Engineer: The surface this binder covers is an exposed strand edge, the hydrophobic patch beside it and a partly helical tail. It belongs to the cell shape-determining protein CcmA from a Gammaproteobacteria bacterium.

The target sequence is: MFDKFTDNTNGGAHTLVSRTTEVVGDIHFNGELIIEGRVIGKIYADDDSSAVIRVAEKGVVEGEISVPTAIINGLVQGDVRSGTHVELSAKAVVLGNVYYKTIEMVMGSELNGNLKHLGINQHEPNPSVEDKKFITDEEIAALATQTESSQKS

The starting minibinder, 75 residues long, is: SPSRFRLRVRDVVLVDPQMRELLRQFLRQARDVVRQAEGKEAELDIYGDEDGDVHAELFVDGEREMMLKLRPARQ

Modelled complex:
């Protein structure tokens, strides 16, 4: 009469690529993966919507990351595809695009590429009434440079 | 006329050029999401908090669809 509770571990695998380790090839993992060393290849978390990758300050990934949650504090040379959350911590450098749903960026981080929201179809150019009601590019620039106290409705 | 899109903006100050650019990219994508959300209500909240972080959140029919948080350096 053994059940699930007798094998209660901390909710998943923990994998560490240590600072002195270089992996050449693709990684598939569950649970949490921490990169302190170097990975040359693609990183996937298949069938685990709670999977997390952490790229530590000295960690380097040369290749694509496709993991639901990515917390980057080192170098990623490639795209990051994260359908749950992305954090670009203060030492992060991403040379590629970041595909996200929610994203947090800490000052000091660098993204040399574009943010791309997951699930958007590419441009359907429709100069409809909706475009006129949403904020313009000029208003976006103003929001980014000034305190704005007025409300819009 | 009733609005299907609400925008609330308060106390947004961004001095870092890269953070400004990321906010621009986020807002353009939020615009695209709203355009594709036919018949739904959308709300975009952009605000600074007491820690000086800037938040931008898009809700569609009350569910958070997109979020950007920009954290300036701490002293």
């Amino acid at each position: 009469m053994f059940d699930k509770f007798t094998d209660n571990t901390n909710g998943g695998a923990h994998t560490l690529v240590s600072r002195t380790t270089e992996v050449v090839g693709d990684i598939h993992f569950n649970g949490e993966l921490i990169i302190e060393g170097r990975v040359i290849g693609k990183i996937y978390a298949d069938d685990d919507s709670s999977a997390v990758i952490r790229v530590a300050e000295k960690g380097v990934v040369e290749g694509e990351i496709s993991v639901p949650t990515a917390i980057i504090n080192g170098l990623v040379q490639g795209d990051v595809r994260s359908g749950t959350h992305v954090e670009l911590s203060a030492k992060a450098v991403v040379l590629g695009n970041v595909y996200y749903k929610t994203i947090e960026m800490v000052m000091g981080s660098e993204l040399n590429g574009n943010l791309k929201h997951l699930g958007i179809n590419q441009h359907e150019p429709n100069p409809s009434v909706e475009d006129k009601k949403f904020i313009t590019d000029e208003e976006i620039a103003a929001l980014a440079t000034q305190t704005e106290s007025s409300q819009k409705s | 006329s009733p609005s299907r899109f609400r925008l609330r903006v308060r106390d947004v100050v961004l001095v870092d050029p890269q953070m400004r650019e990321l906010l621009r990219q986020f807002l353009r994508q939020a615009r695209d999401v709203v355009r594709q959300a036919e018949g739904k209500e959308a709300e975009l909240d952009i605000y600074g908090d007491e820690d000086g972080d800037v938040h931008a959140e898009l809700f569609v029919d009350g569910e958070r669809e997109m979020m950007l948080k920009l954290r300036p350096a701490r002293q």

How do they meet?

Analyst: The binder's fourth strand pairs with the target backbone from Lys101 to Met107. Its helix lies across target Tyr100, Met105 and Leu115 and, with its first strand, holds the tail around Phe134 and Ile140. All structures and binding effects here are model predictions, so experiments might show something different.

Engineer: Round one edits the binder with p.Gln36Arg and p.Leu68Ile. In the helix, Gln36 hydrogen-bonds to the backbone of target Asn121; in the fourth strand, Leu68 rests on target Ile103. How should this variant rank against the start?

Analyst: Far above it in predicted binding, so it becomes the baseline. Arg36 now meets target Pro125, Ile68 keeps Ile103, and binder Leu27 gains target Leu143. Isoleucine favors strands and may steady the pairing, though either edit could be responsible.

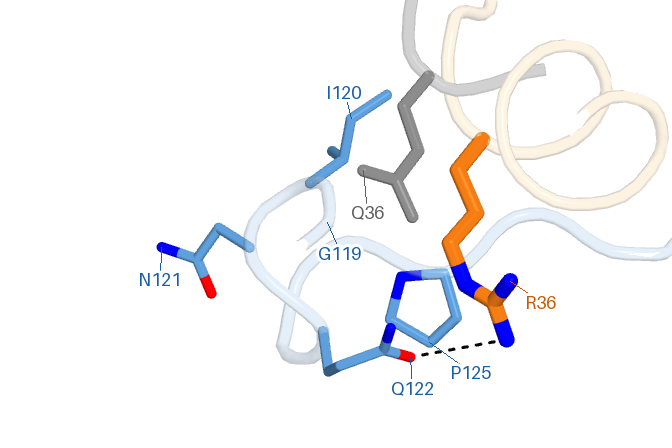
The p.Gln36Arg edit near target Asn121 and Pro125, with the old side chain gray, the new one orange and target residues blue. Throughout, dashed lines are the polar contacts of just the one model drawn; the description keeps to bonds found in a majority of the models.

Engineer: Round two is p.Ile46Trp and p.Met67Tyr. Ile46, in the second strand, grazes target Leu143. Met67, in the fourth, pairs with target Lys101 and Ile103 and covers Thr102. How does predicted affinity change?

Analyst: It falls, and the baseline stays. Trp46 reaches target Leu143 and Ala144, and Tyr67 keeps the old contacts, but binder Gln18 and Arg20 each lose a hydrogen bond. The bulky rings may disturb the fit elsewhere.

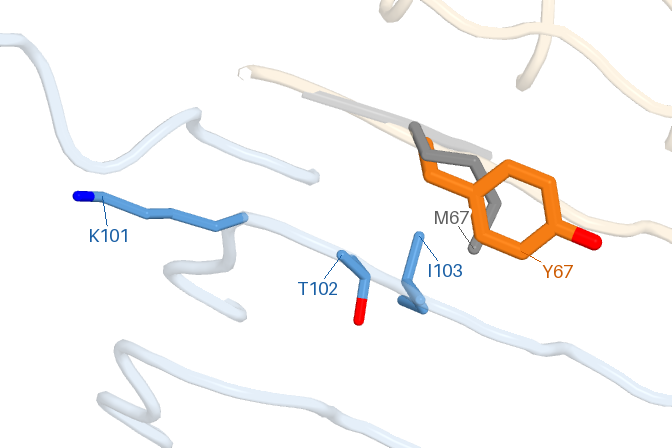
The p.Met67Tyr edit beside target Lys101, Thr102 and Ile103.

Engineer: Round three changes the helix with p.Leu22Tyr and p.Gln29Asn. Leu22 touches target Met105 and Leu115, while Gln29 hydrogen-bonds to target Tyr100 and the backbone of Leu115 and His117. Should I expect a boost?

Analyst: Yes, a boost is predicted, and both edits carry forward. Tyr22 additionally covers target Met107 and Leu111, bonding to the latter's backbone. Asn29 keeps the Tyr100 bond but gives up the backbone ones. The ring plausibly fills the hydrophobic patch better, although its effect isn't isolated.

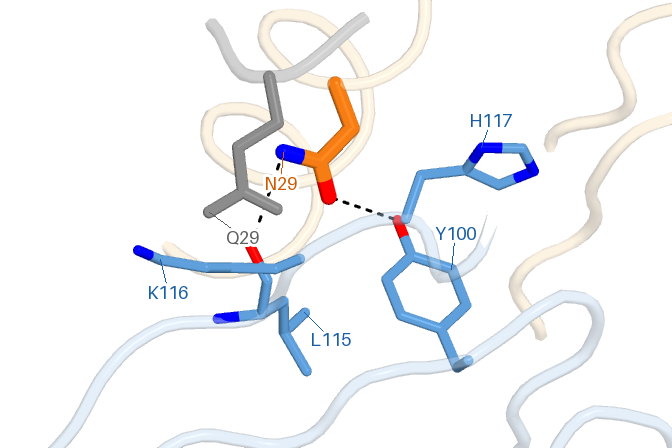
The p.Gln29Asn edit among target Tyr100, Leu115, Lys116 and His117.

Engineer: Round four is p.Gln18Tyr and p.Met67Ser. Gln18, in the helix, touches target Met107 and bonds to the backbone of Gly108 and Ser109. Met67 covers target Thr102. Is binding impaired?

Analyst: Yes, predicted binding is impaired, so neither is kept. Tyr18 finds no lasting partner, and Ser67 preserves the strand pairing but leaves Thr102. Either loss could account for the decline.

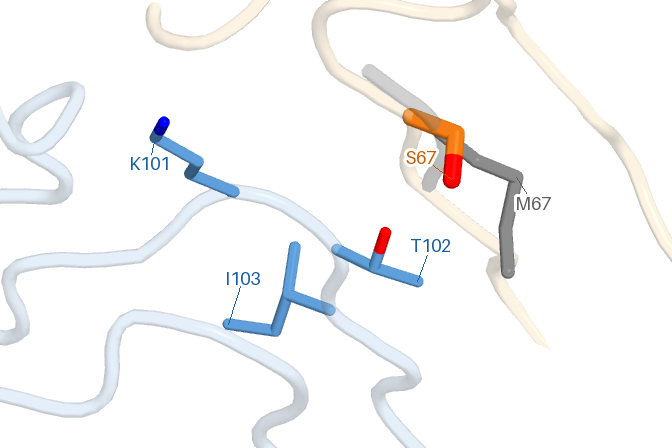
The p.Met67Ser edit beside target Lys101, Thr102 and Ile103.

Engineer: Round five takes neighbors in the fourth strand, p.Met66Asn and p.Met67Thr. Met66 lies against target Tyr100 and His117, and Met67 against Thr102. What is the effect on affinity?

Analyst: Computed affinity decreases sharply, and the baseline stands. The new residues keep the same partners, so the contacts don't explain it. Perhaps short polar side chains bury this surface less well than methionine.

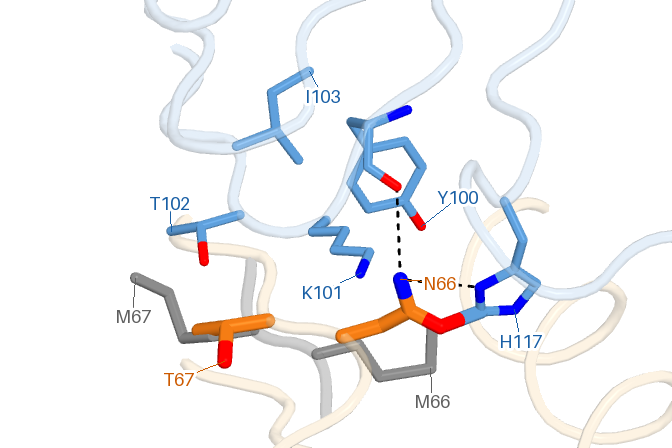
The p.Met66Asn and p.Met67Thr edits near target Tyr100, Thr102 and His117.

Engineer: Round six moves to the first strand, with p.Phe5Leu and p.Leu7Thr. Phe5 contacts target Phe134 and Ile135, and Leu7 contacts Leu143. Where does this variant rank?

Analyst: Above the baseline in predicted binding, and it takes over. Leu5 retains only Phe134, Thr7 has no stable target contact, and binder Tyr22 loses its hydrogen bond. Those losses don't explain a gain, but the pose shifts, so smaller side chains may let the partners settle together better.

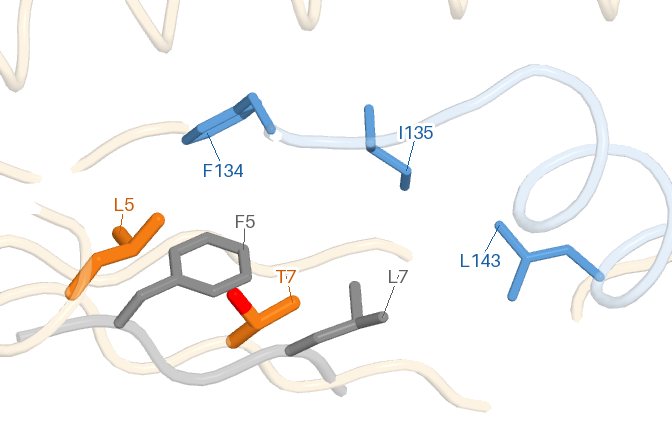
The p.Phe5Leu and p.Leu7Thr edits near target Phe134, Ile135 and Leu143.

Engineer: Round seven is p.Tyr22Trp and p.Asn29Val. Tyr22 covers target Met105, Met107, Leu111 and Leu115, and Asn29 bonds to Tyr100. What happens to predicted affinity?

Analyst: It falls steeply, and both are dropped. No reliable pose emerges, so the new contacts are unknown. Tryptophan may be too large for the patch, and valine's side chain cannot form a hydrogen bond.

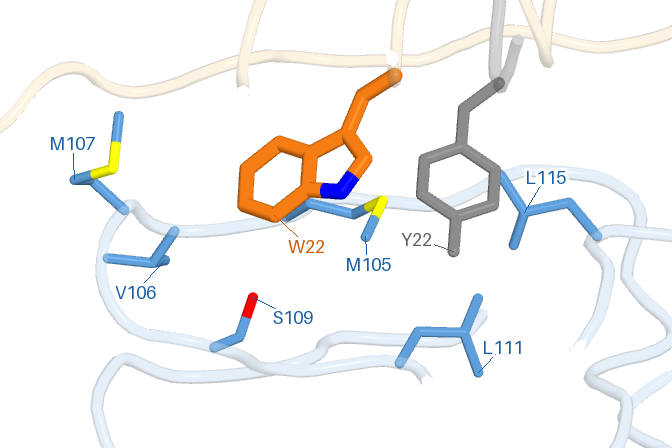
The p.Tyr22Trp edit with target Met105, Met107, Leu111 and Leu115.

Engineer: Round eight is p.Arg35Ala and p.Arg64Gln. Arg35, in the helix, forms a salt bridge with target Glu130. Arg64, in the fourth strand, brushes Thr102. Should binding improve?

Analyst: No, expect about the same binding, and the baseline stays. The pose shifts, Ala35 meets target Pro127, and Gln64 still only brushes Thr102. The salt bridge seems dispensable, as exposed ones often are because water competes for the charges.

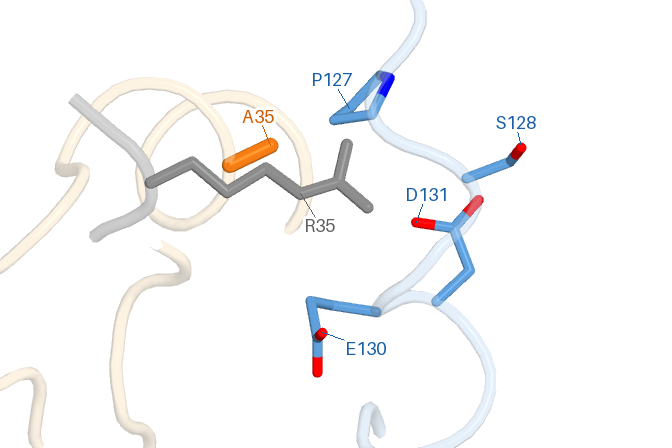
The p.Arg35Ala edit near target Pro127 and Glu130.

Engineer: Round nine is p.Leu14Pro and p.Met67Trp. Leu14, in a loop, touches target Ala144, and Met67 sits over Thr102. Does binding suffer?

Analyst: Yes, it is predicted to weaken, so neither carries forward. In a shifted pose, Pro14 only skims target Thr147, while Trp67 keeps methionine's partners. Binder Arg31 gains a salt bridge to target Asp137, but lost loop packing or the bulky ring may outweigh it.

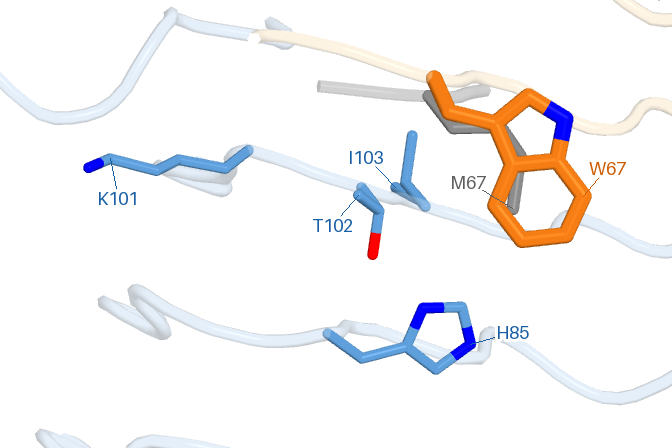
The p.Met67Trp edit near target His85 and Thr102.

Engineer: Round ten is p.Gln18Met and p.Arg35Asn. Gln18 bonds to the target backbone at Gly108 and Ser109, and Arg35 pairs with Glu130. How is affinity affected?

Analyst: There is no discernible effect on predicted affinity, so the baseline remains. The pose moves, Met18 grazes target Met107, and Asn35 meets Phe134. Apparently neither original polar interaction is essential, though new packing could be compensating.

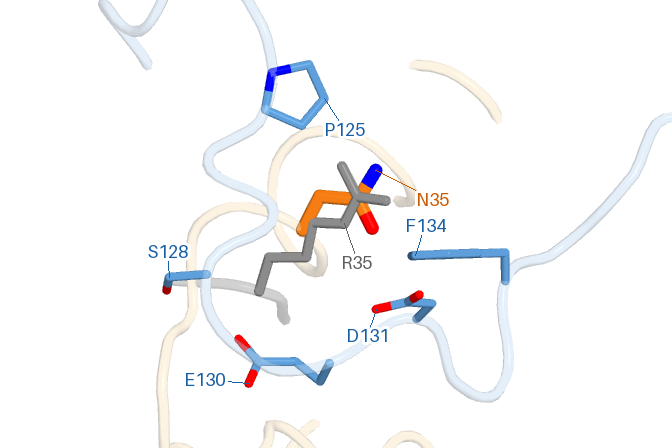
The p.Arg35Asn edit near target Glu130 and Phe134.

Engineer: Round eleven is p.Arg24Asn and p.Glu65Asn. Arg24, in the helix, forms a salt bridge with target Asp137 and leans on Ile140. Glu65, in the fourth strand, bonds through its backbone to target His117. How does this one rank?

Analyst: Below the baseline in predicted binding, so it is set aside. Asn65 still bonds to His117, but Asn24 scarcely reaches either partner. Losing arginine's length and charge is the likelier cause.

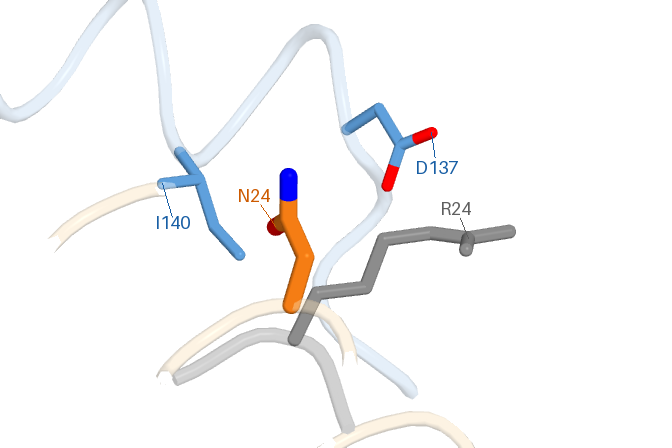
The p.Arg24Asn edit beside target Asp137 and Ile140.

Engineer: Round twelve is p.Phe26Pro and p.Arg35Phe. Phe26 sits mid-helix against target Tyr100, and Arg35 pairs with Glu130. How does predicted affinity respond?

Analyst: It falls a long way, leaving the baseline in place. The binder cannot be placed with confidence. Proline lacks the backbone hydrogen a helix needs and removes the ring against Tyr100, so it is a natural suspect, but Phe35 may contribute.

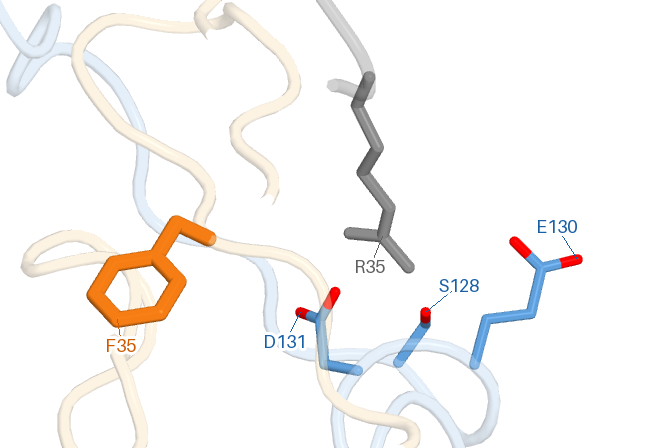
The p.Arg35Phe edit near target Glu130 and Asp131, with the variant laid onto the earlier design's pose.

Engineer: Round thirteen is p.Leu44Val and p.Met67Ile. Leu44, in the second strand, just reaches target Phe134, and Met67 covers Thr102. Is a boost likely?

Analyst: No, expect a large decline, and neither is kept. Val44 settles against Phe134 and Ile67 retains the old contacts, while binder Glu65 loses its bond to target His117. These small changes don't readily explain so large a drop.

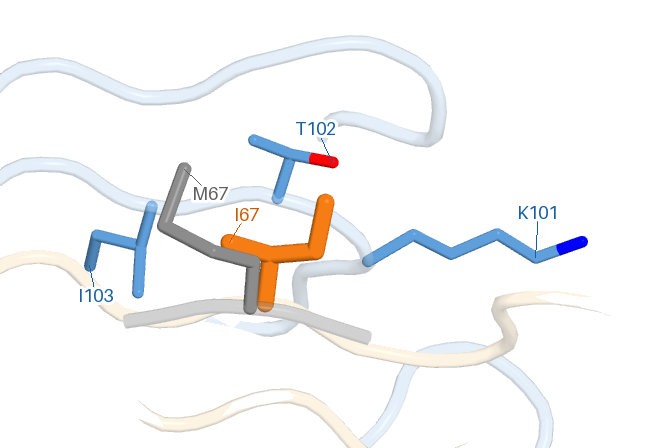
The p.Met67Ile edit beside target Lys101, Thr102 and Ile103.

Engineer: Round fourteen is p.Val13Trp and p.Arg35Ile. Val13, in a loop, contacts target Thr147, and Arg35 has its bridge to Glu130. Is binding impaired?

Analyst: Yes, severely in the prediction, so the baseline holds. There is no trustworthy pose to read. Tryptophan might crowd the loop, or branched, hydrophobic isoleucine might suit this polar part of the target poorly.

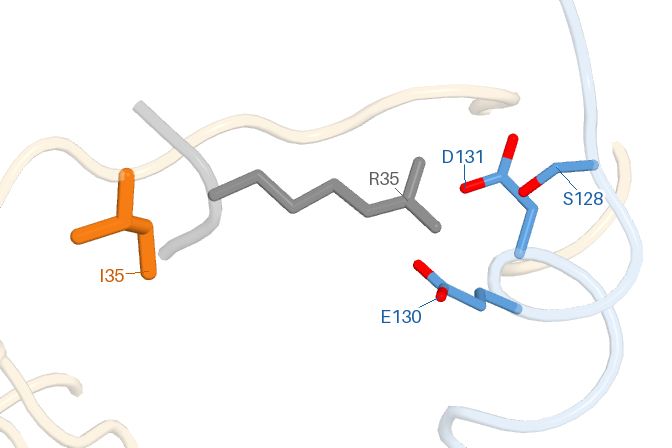
The p.Arg35Ile edit near target Glu130 and Asp131, with the variant laid onto the earlier design's pose.

Engineer: Round fifteen combines p.Arg35Phe with p.Met66Arg. Arg35 pairs with target Glu130, and Met66 lies against Tyr100 and His117. What does that do to affinity?

Analyst: Modelled affinity decreases greatly, and both are discarded. Phe35 has no steady partner, while Arg66 bonds to the target's Tyr100 backbone and trades His117 for Lys101. The pose shifts and binder Tyr22 leaves target Leu111 and Leu115, which may be the costliest change.

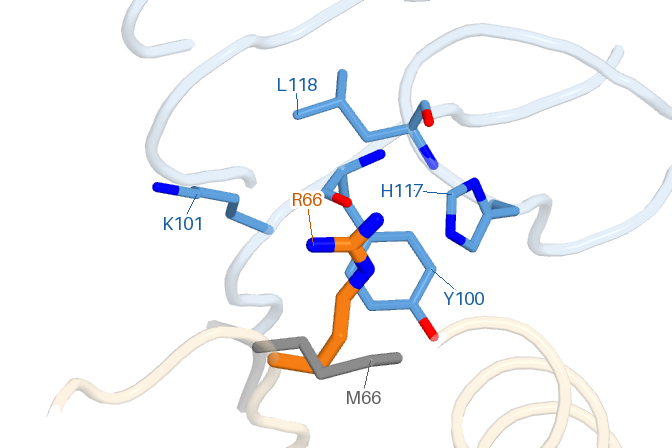
The p.Met66Arg edit near target Tyr100, Lys101 and His117, with the old binder laid onto the new pose.

Engineer: Round sixteen is p.Gln18Phe and p.Arg31His, both in the helix. Gln18 engages the target loop from Met107 to Ser109, and Arg31 rests on Phe134. Where does it rank?

Analyst: Far below the baseline in predicted binding, so nothing changes. In a shifted pose, Phe18 only grazes target Met107 and Phe134, His31 holds no lasting contact, and binder Gln25 stops packing against target Leu115. The helix probably sits less snugly.

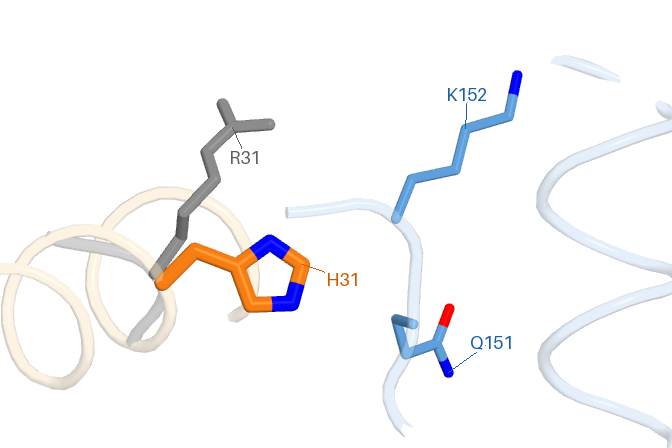
The p.Arg31His edit with target Gln151 and Lys152, with the old binder laid onto the new pose.

Engineer: Round seventeen is p.Tyr22Arg and p.Ile68Leu. Tyr22 covers target Met105, Met107, Leu111 and Leu115, and Ile68 touches Ile103. How does predicted affinity change?

Analyst: It falls sharply, and the baseline stays. Arg22 bonds to the target backbone at Leu111 and Gly113 but loses Met107, and binder Gln18 releases the target loop. Leu68 still touches Ile103. A charge on the hydrophobic patch may be costly, as may undoing the earlier isoleucine edit.

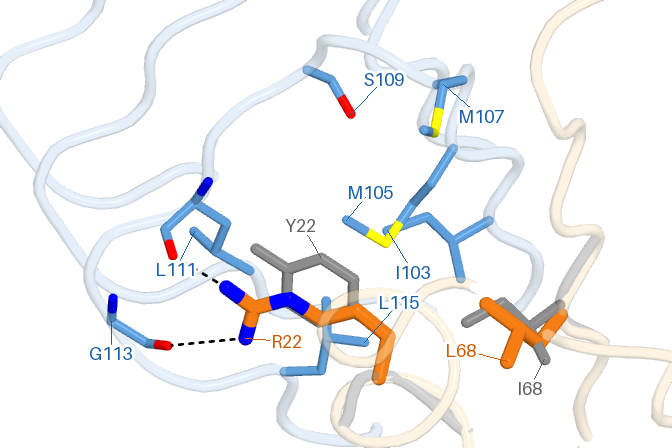
The p.Tyr22Arg and p.Ile68Leu edits near target Ile103, Met105, Met107 and Leu111.

Engineer: Which design comes out best overall?

Analyst: The one from round six, predicted to bind far better than the start. It carries p.Phe5Leu, p.Leu7Thr, p.Leu22Tyr, p.Gln29Asn, p.Gln36Arg and p.Leu68Ile.

Its sequence is: SPSRLRTRVRDVVLVDPQMREYLRQFLRNARDVVRRAEGKEAELDIYGDEDGDVHAELFVDGEREMMIKLRPARQ

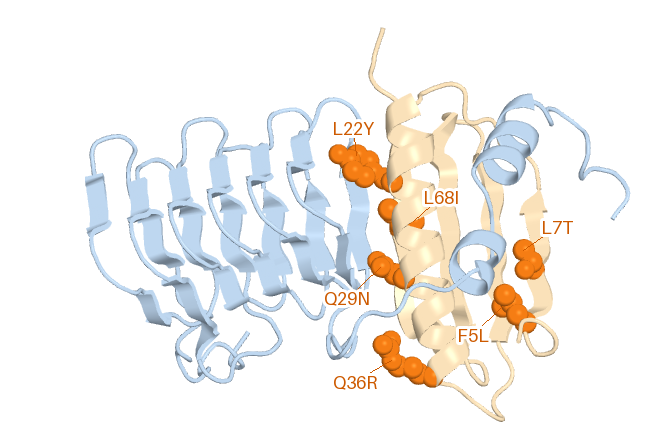
The whole final complex, with the target pale blue, the binder pale orange and side chains that differ from the start as orange spheres.

Engineer: So what does this target want from a binder?

Analyst: The edits come in pairs, so preferences at single positions are inferences. The predictions favor a binder strand paired with the target's edge through Met67, Lys69 and Arg71, with Ile68 on target Ile103 and flexible, nonpolar methionines at 66 and 67.

On the binder's helix, they favor Tyr22 over the hydrophobic patch, Phe26 and a hydrogen-bonding Asn29 at target Tyr100, a long, positive Arg24 at target Asp137, and Arg31 against target Phe134. In the first strand, the smaller pairing of Leu5 and Thr7 is preferred. Binder position 35 appears to tolerate alanine or asparagine, and position 18 methionine.

The predictions argue against replacing either strand methionine, putting aromatic rings at 18 or large hydrophobic residues at 35, using tryptophan or arginine at 22, and placing proline within the helix.